Researcher: This site mixes greasy side chains with amides, charges and exposed backbone, so a binder must cover the first without stranding the polar groups. The target is a BlaI/MecI/CopY family transcriptional regulator from Enterococcus sp. HY326.

Target sequence: MDRLTKRERQILEVFWRTNQPLSIADVIEQDPDLNKNTVAAVVKKLFVNNLLEIGGIGYNKTALTRQYLPTISEEQFIAQEMSQDSLSKLVTNFIDTTKDMESLNELEKQILERKKLIKKDRN

Starting nanobody, numbered sequentially: QVQLVESGGGSVQAGGSLRLSCAASGQTLKKFLVGWFRQAPGKEREGVAALIAAYRITYYADSVKGRFTVSLDNAKNTVYLQMNSLKPEDTALYYCAAAKRARRSQLSADVYEYWGQGTQVTVSA

Structure prediction before any mutation:
């Protein structure tokens, strides 16, 4: 799992926006577009995969409930994401604008070789 | 239980490169926070790099940003630290560390539960 899904990012943005420990109920209150089952599943996944930590314990009516904090800052995430996006945009622009067929053929060869290496290492 | 074994340390001249490896056994690292730390003689242990493995999100100390790269090979259950443009001040014993639960202080040693024995990196002028 190498990328945040759109929903995972949406929920992390709620945490970054509030800058305080939030329960699942708090997240839903901040972003009414989100249904409870989706928020619960995503928060659990983010916690298990180390993008959220326990930030406190609160109450939901009569039951104790976990409150979460993000383990990375929005600035840290955006900086890493922007670098990747910027690089992707530069590569895309080069491909779209180059008139040098030989450069395109060489790039294609390198992409294919890299994919073969990645596939071999995974197996 | 996770066991971590570092390798790839050695001596290199300033400007050179080394790649450290941290092989893990016992559990896969794919749901861990993994970090690299270093300690020079007479200094405090300091965080160098960290990786939230599930999302491959990286964090670097300012002193190594742009020169060092952390990566994970899930198939080999191994984390790497590629160290480029090495300086004499990078000379230290380098440790691999892992934690099952990440916290905001990814470069703080207090967060980490499992530690390797370390591998020496020596950078000569």

Modeller: Every structure and binding effect here is computed rather than measured.

Researcher: In the first round, does I57P+T58S+A102G+R104N make the nanobody stickier?

Modeller: No, it is predicted to be less sticky. In CDR2, I57 rests against target I72 and Q80, while T58 makes backbone hydrogen bonds to Q76 and Q80. In CDR3, A102 and R104 make them to target N50 and E53. The variant has no reliable pose, so blame cannot be divided. The start remains the working design.

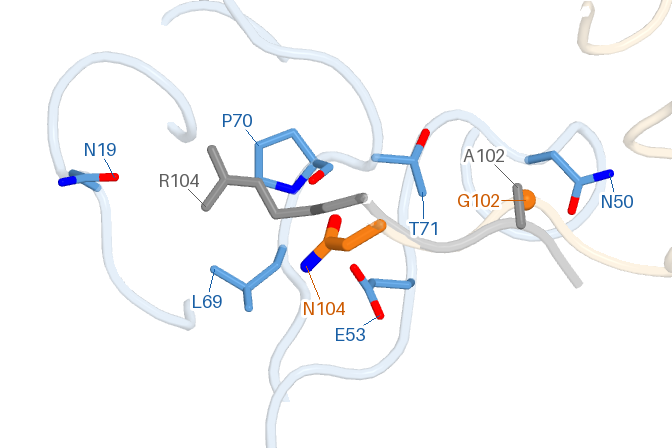
R104N and A102G overlaid on the earlier pose near target N50, E53 and T71, with old side chains gray, new ones orange and target residues blue. Dashes in these pictures mark polar contacts in a single prediction; the text follows the consensus of the predictions, so the two can differ.

Researcher: How is binding affected by A53D+Y55L+R101I+A102H?

Modeller: Negatively, in the prediction, so the set is dropped. Binder A53 has no steady contact, but its CDR2 neighbour Y55 covers target M1, R3, L4, N49 and L51. In CDR3, R101 lies against target F47, and A102 against N50 and T71. Histidine may crowd that spot, though no dependable pose emerges to show it.

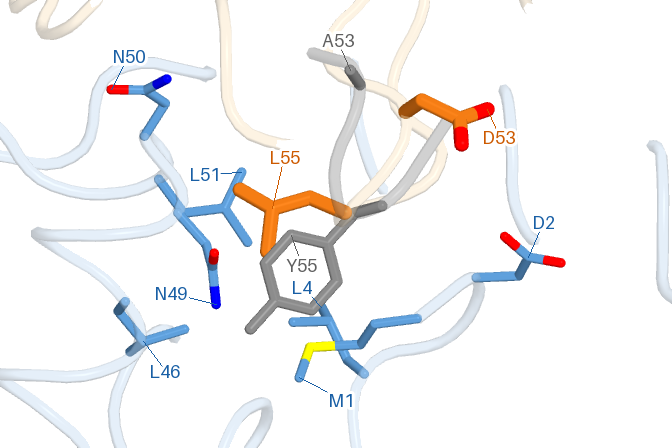
Y55L and A53D overlaid on the earlier pose near target M1, L4 and L51.

Researcher: How would you characterise the impact of K31S+A109P on the bound state?

Modeller: Its computed stability is essentially unaltered, and neither is kept. In CDR1, S31 retains lysine's backbone hydrogen bond to target N50 and adds a bond to N49, while binder R56 loses its packing against target D2. CDR3 position 109 has no steady contact either way.

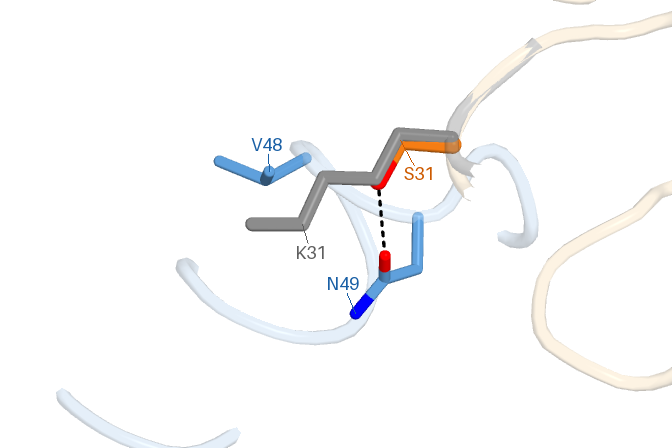
K31S near target V48 and N49, with the old binder overlaid on the new pose.

Researcher: Is R56H+R104S likely to make it stickier?

Modeller: No, the model expects it to be less sticky, and we leave it. R56 in CDR2 forms a salt bridge with target D2, and R104 bonds to E53. The new pose is uncertain, but removing two positive charges beside acidic residues is a plausible cost.

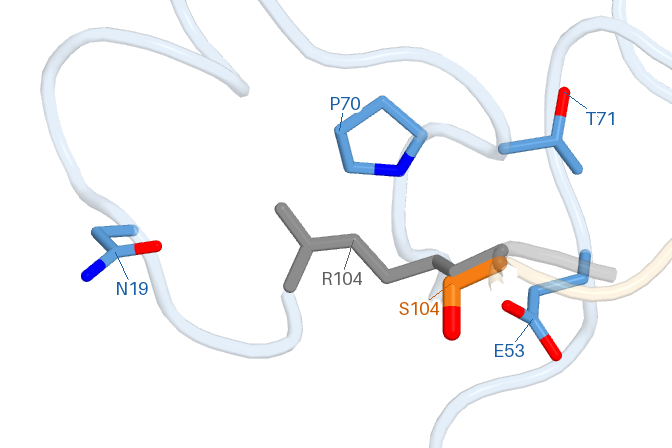
R104S overlaid on the earlier pose near target E53 and T71.

Researcher: Does T28S+Q106K make it stickier?

Modeller: No, it is modelled as about equally sticky, so the working design stands. CDR1 position 28 makes no lasting contact with either side chain. In CDR3, K106 preserves glutamine's hydrogen bond to the backbone of target T71 and also leans against that residue. Either side chain can donate such a bond.

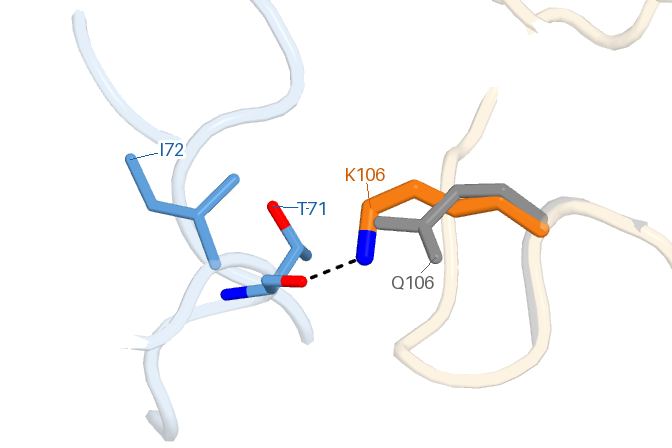
Q106K near target T71 and I72, with the old binder overlaid on the new pose.

Researcher: What does R101L+R103S do to binding?

Modeller: It lowers predicted binding and is discarded. These CDR3 arginines lie against target F47 and E53 respectively, and the variant cannot be placed with confidence. Arginine can suit both an aromatic ring and a carboxylate, which may be what the shorter, neutral replacements miss.

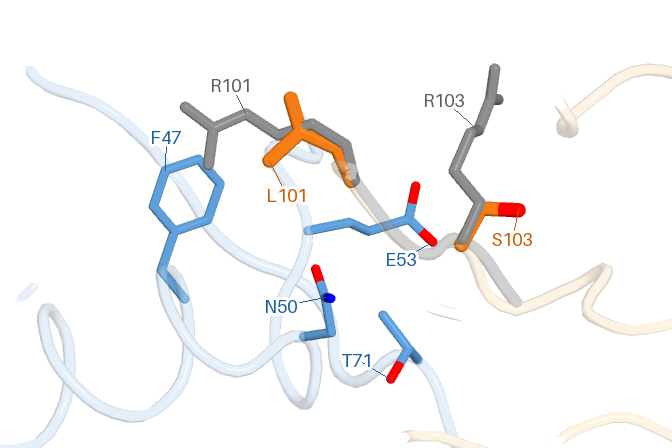
R101L and R103S overlaid on the earlier pose near target F47 and E53.

Researcher: What is the impact of A102G+R104N on the bound state?

Modeller: The modelled complex is destabilised, so the originals stay. This pair hurts even without the first round's CDR2 replacements. No clear pose replaces the bonds to target N50 and E53. Glycine may loosen the loop, or asparagine may lack the charge that suits E53.

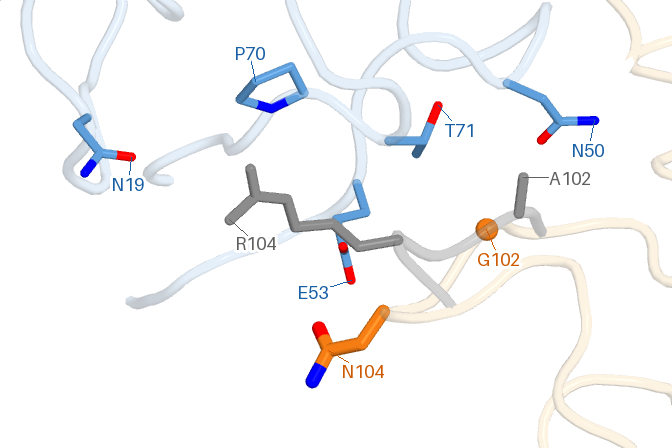
A102G and R104N overlaid on the earlier pose near target N50, E53 and T71.

Researcher: Is L33Q+R103W likely to make it stickier?

Modeller: No, predicted stickiness falls, and we pass on it. L33 in CDR1 only grazes target N50, while R103 lies along E53. A bulky neutral ring seems a poor partner for that acid, but the pose is unresolved and L33Q could contribute.

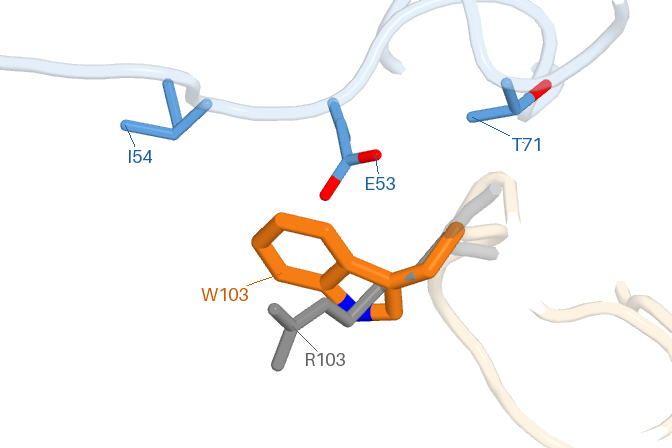
R103W overlaid on the earlier pose near target E53, I54 and T71.

Researcher: Does Y59L+A99W make it stickier?

Modeller: No, about equally sticky by prediction, so neither is adopted. In CDR2, Y59 touches target Q76, and leucine reaches I72 as well. CDR3 position 99 still has no steady contact. Binder I57 gains target F77 and R104 gains a salt bridge to E53, but T58 loses its bond to Q76. These shifts may cancel.

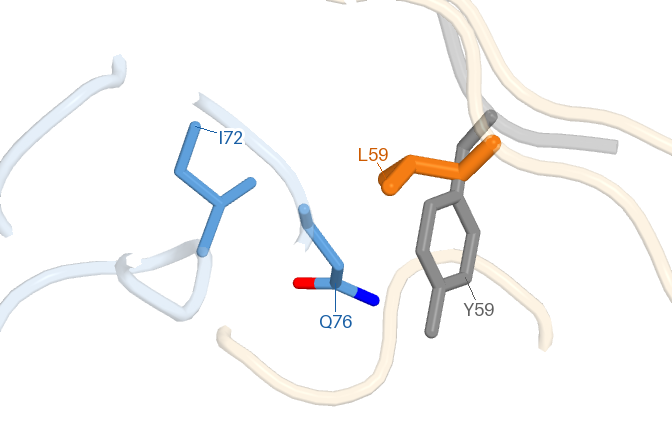
Y59L beside target I72 and Q76.

Researcher: How is binding affected by T58E+R103Q?

Modeller: Negatively, as modelled, and the working design is unchanged. T58 bonds to target Q76 and Q80, and R103 meets E53, but the variant's placement is unreliable. Adding an acid near those amides or removing the charge beside E53 could be responsible.

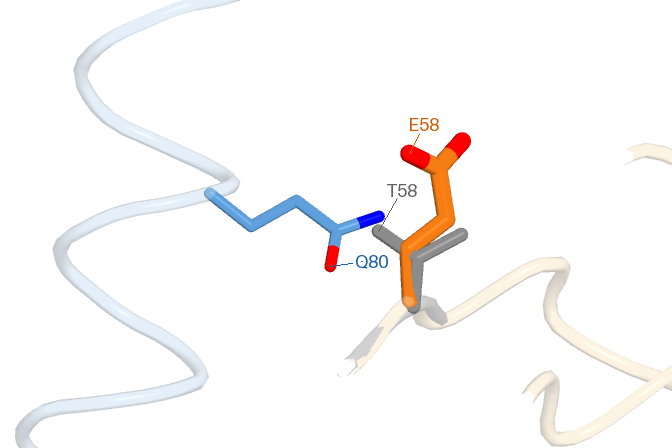
T58E overlaid on the earlier pose near target Q80.

Researcher: How would you characterise the effect of Y55L+Q106K on the bound state?

Modeller: It is predicted to be stabilised, and this becomes the working design. L55 keeps tyrosine's contacts with target M1, R3, L4 and L51, gives up N49 and reaches F77. It also gains a backbone-to-backbone hydrogen bond with M1 and a backbone bond to Q80. Neighbouring A54 now meets M1 and L51, although binder I52 and R56 each lose some packing. K106 behaves as before.

Researcher: Which replacement matters?

Modeller: Probably leucine, whose compact side chain may settle better into this greasy patch, since Q106K made little difference alongside T28S. Neither is tested alone, however, and Y55L was also in the second round's weaker set, so its companions matter.

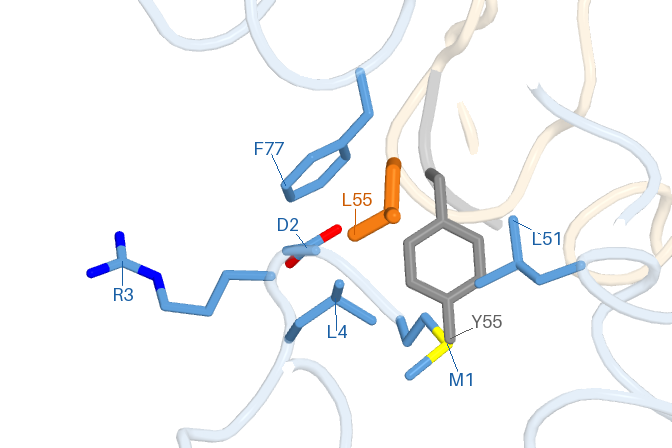
Y55L among target M1, L4, L51 and F77, with the old binder overlaid on the new pose.

Researcher: Is K30R+A53T+L55Y+V111A likely to make it stickier?

Modeller: No, it is expected to be less sticky, so leucine stays. Tyrosine regains target N49 but loses M1, F77 and the bond to Q80. Binder A54 loses M1 and L51, and R56 its salt bridge to D2. Positions 30 and 53 give up faint contacts, and 111 has none that persist. Despite a few gains elsewhere, this fits a preference for leucine without isolating it.

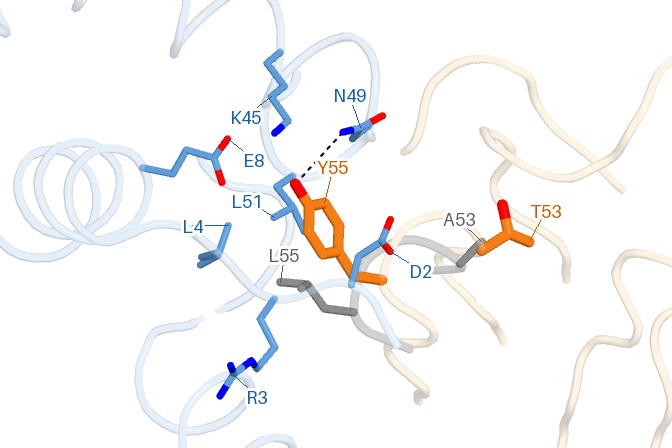
L55Y and A53T near target D2, R3, L4, N49 and L51.

Researcher: Does L55K+A102Q make it stickier?

Modeller: No, it is predicted to be far less sticky and is set aside. L55 sits among hydrophobic target residues, and A102 against N50. No credible pose remains. Lysine would bring charge into the greasy patch, and glutamine would add bulk at a close contact, so either could be costly.

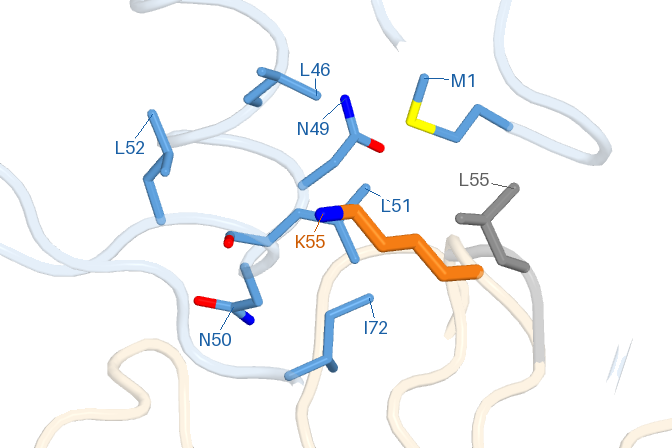
L55K overlaid on the earlier pose near target M1, L51 and I72.

Researcher: How is binding affected by K31T+F32W+Y59T+D110S?

Modeller: Positively, in the prediction, and all four join the working design. T59 turns tyrosine's packing against target Q76 into a hydrogen bond, a natural pairing of hydroxyl and amide. In CDR1, T31 keeps the backbone bond to N50, and W32, like phenylalanine, just brushes it. CDR3 position 110 remains without steady contact. Binder R101 gains a bond to the F47 backbone, R103 packs against E53 and R104 against T71, while K106 loses its T71 packing. The credit belongs to the group.

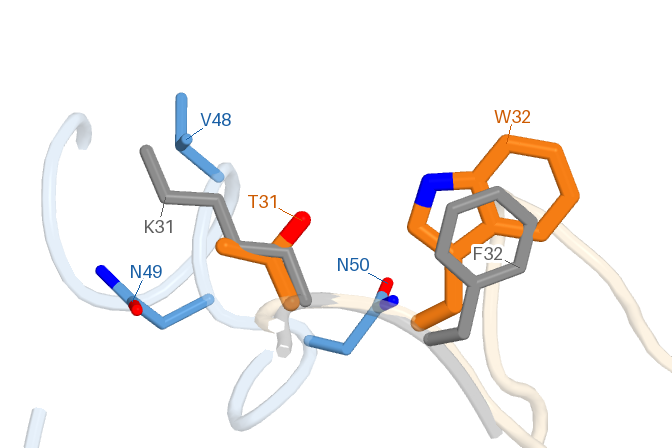
K31T and F32W beside target V48, N49 and N50.

Researcher: What is the impact of K100E+S108P on the bound state?

Modeller: The computed complex is stabilised, and both carry forward. The contacts do not explain why: position 100 keeps its backbone bond to target N50, and 108 has no steady contact before or after. Proline might stiffen CDR3, or glutamate might balance its many positive charges.

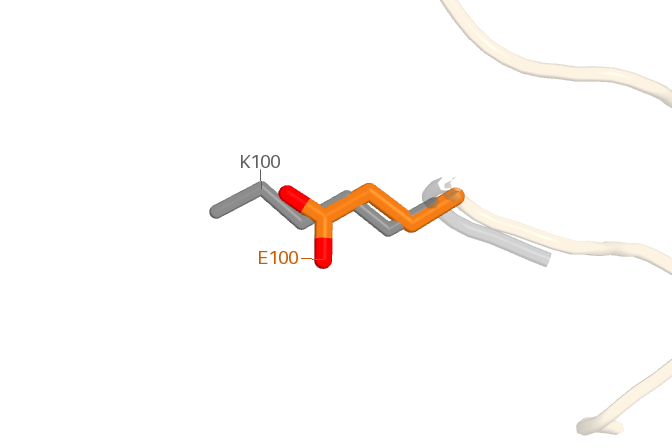
K100E, with no target residue close enough to be drawn.

Researcher: Which design is best overall, and what does this target want?

Modeller: The one carrying K31T+F32W+L55's round partner Q106K, together with Y55L, Y59T, K100E, S108P and D110S. It is predicted to bind far better than the start, with moderate confidence in its interface.

Final sequence: QVQLVESGGGSVQAGGSLRLSCAASGQTLKTWLVGWFRQAPGKEREGVAALIAALRITTYADSVKGRFTVSLDNAKNTVYLQMNSLKPEDTALYYCAAAERARRSKLPASVYEYWGQGTQVTVSA

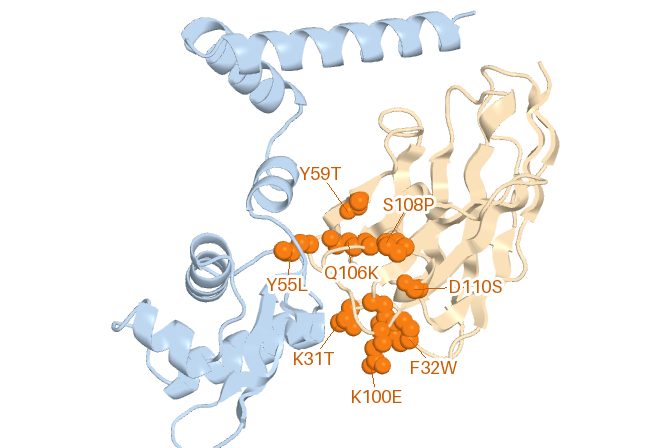
The whole final complex, with the target pale blue, the binder pale orange and side chains that differ from the start as orange spheres.

Modeller: The predictions favor leucine at binder position 55, against target M1, L4, L51 and F77, with I57 covering I72 and a small hydrogen-bonding side chain at 59 facing Q76. Target N50 takes backbone bonds from binder 31, 100 and 102. The first two tolerate different side chains, whereas 102 seems best left as alanine. Position 106 suits a donor for the backbone of target T71.

They also favor keeping binder R101 against target F47, and R103 and R104 beside E53. Avoid stripping those arginines, putting charge at 55 or enlarging 102, bearing in mind that each warning comes from combined replacements.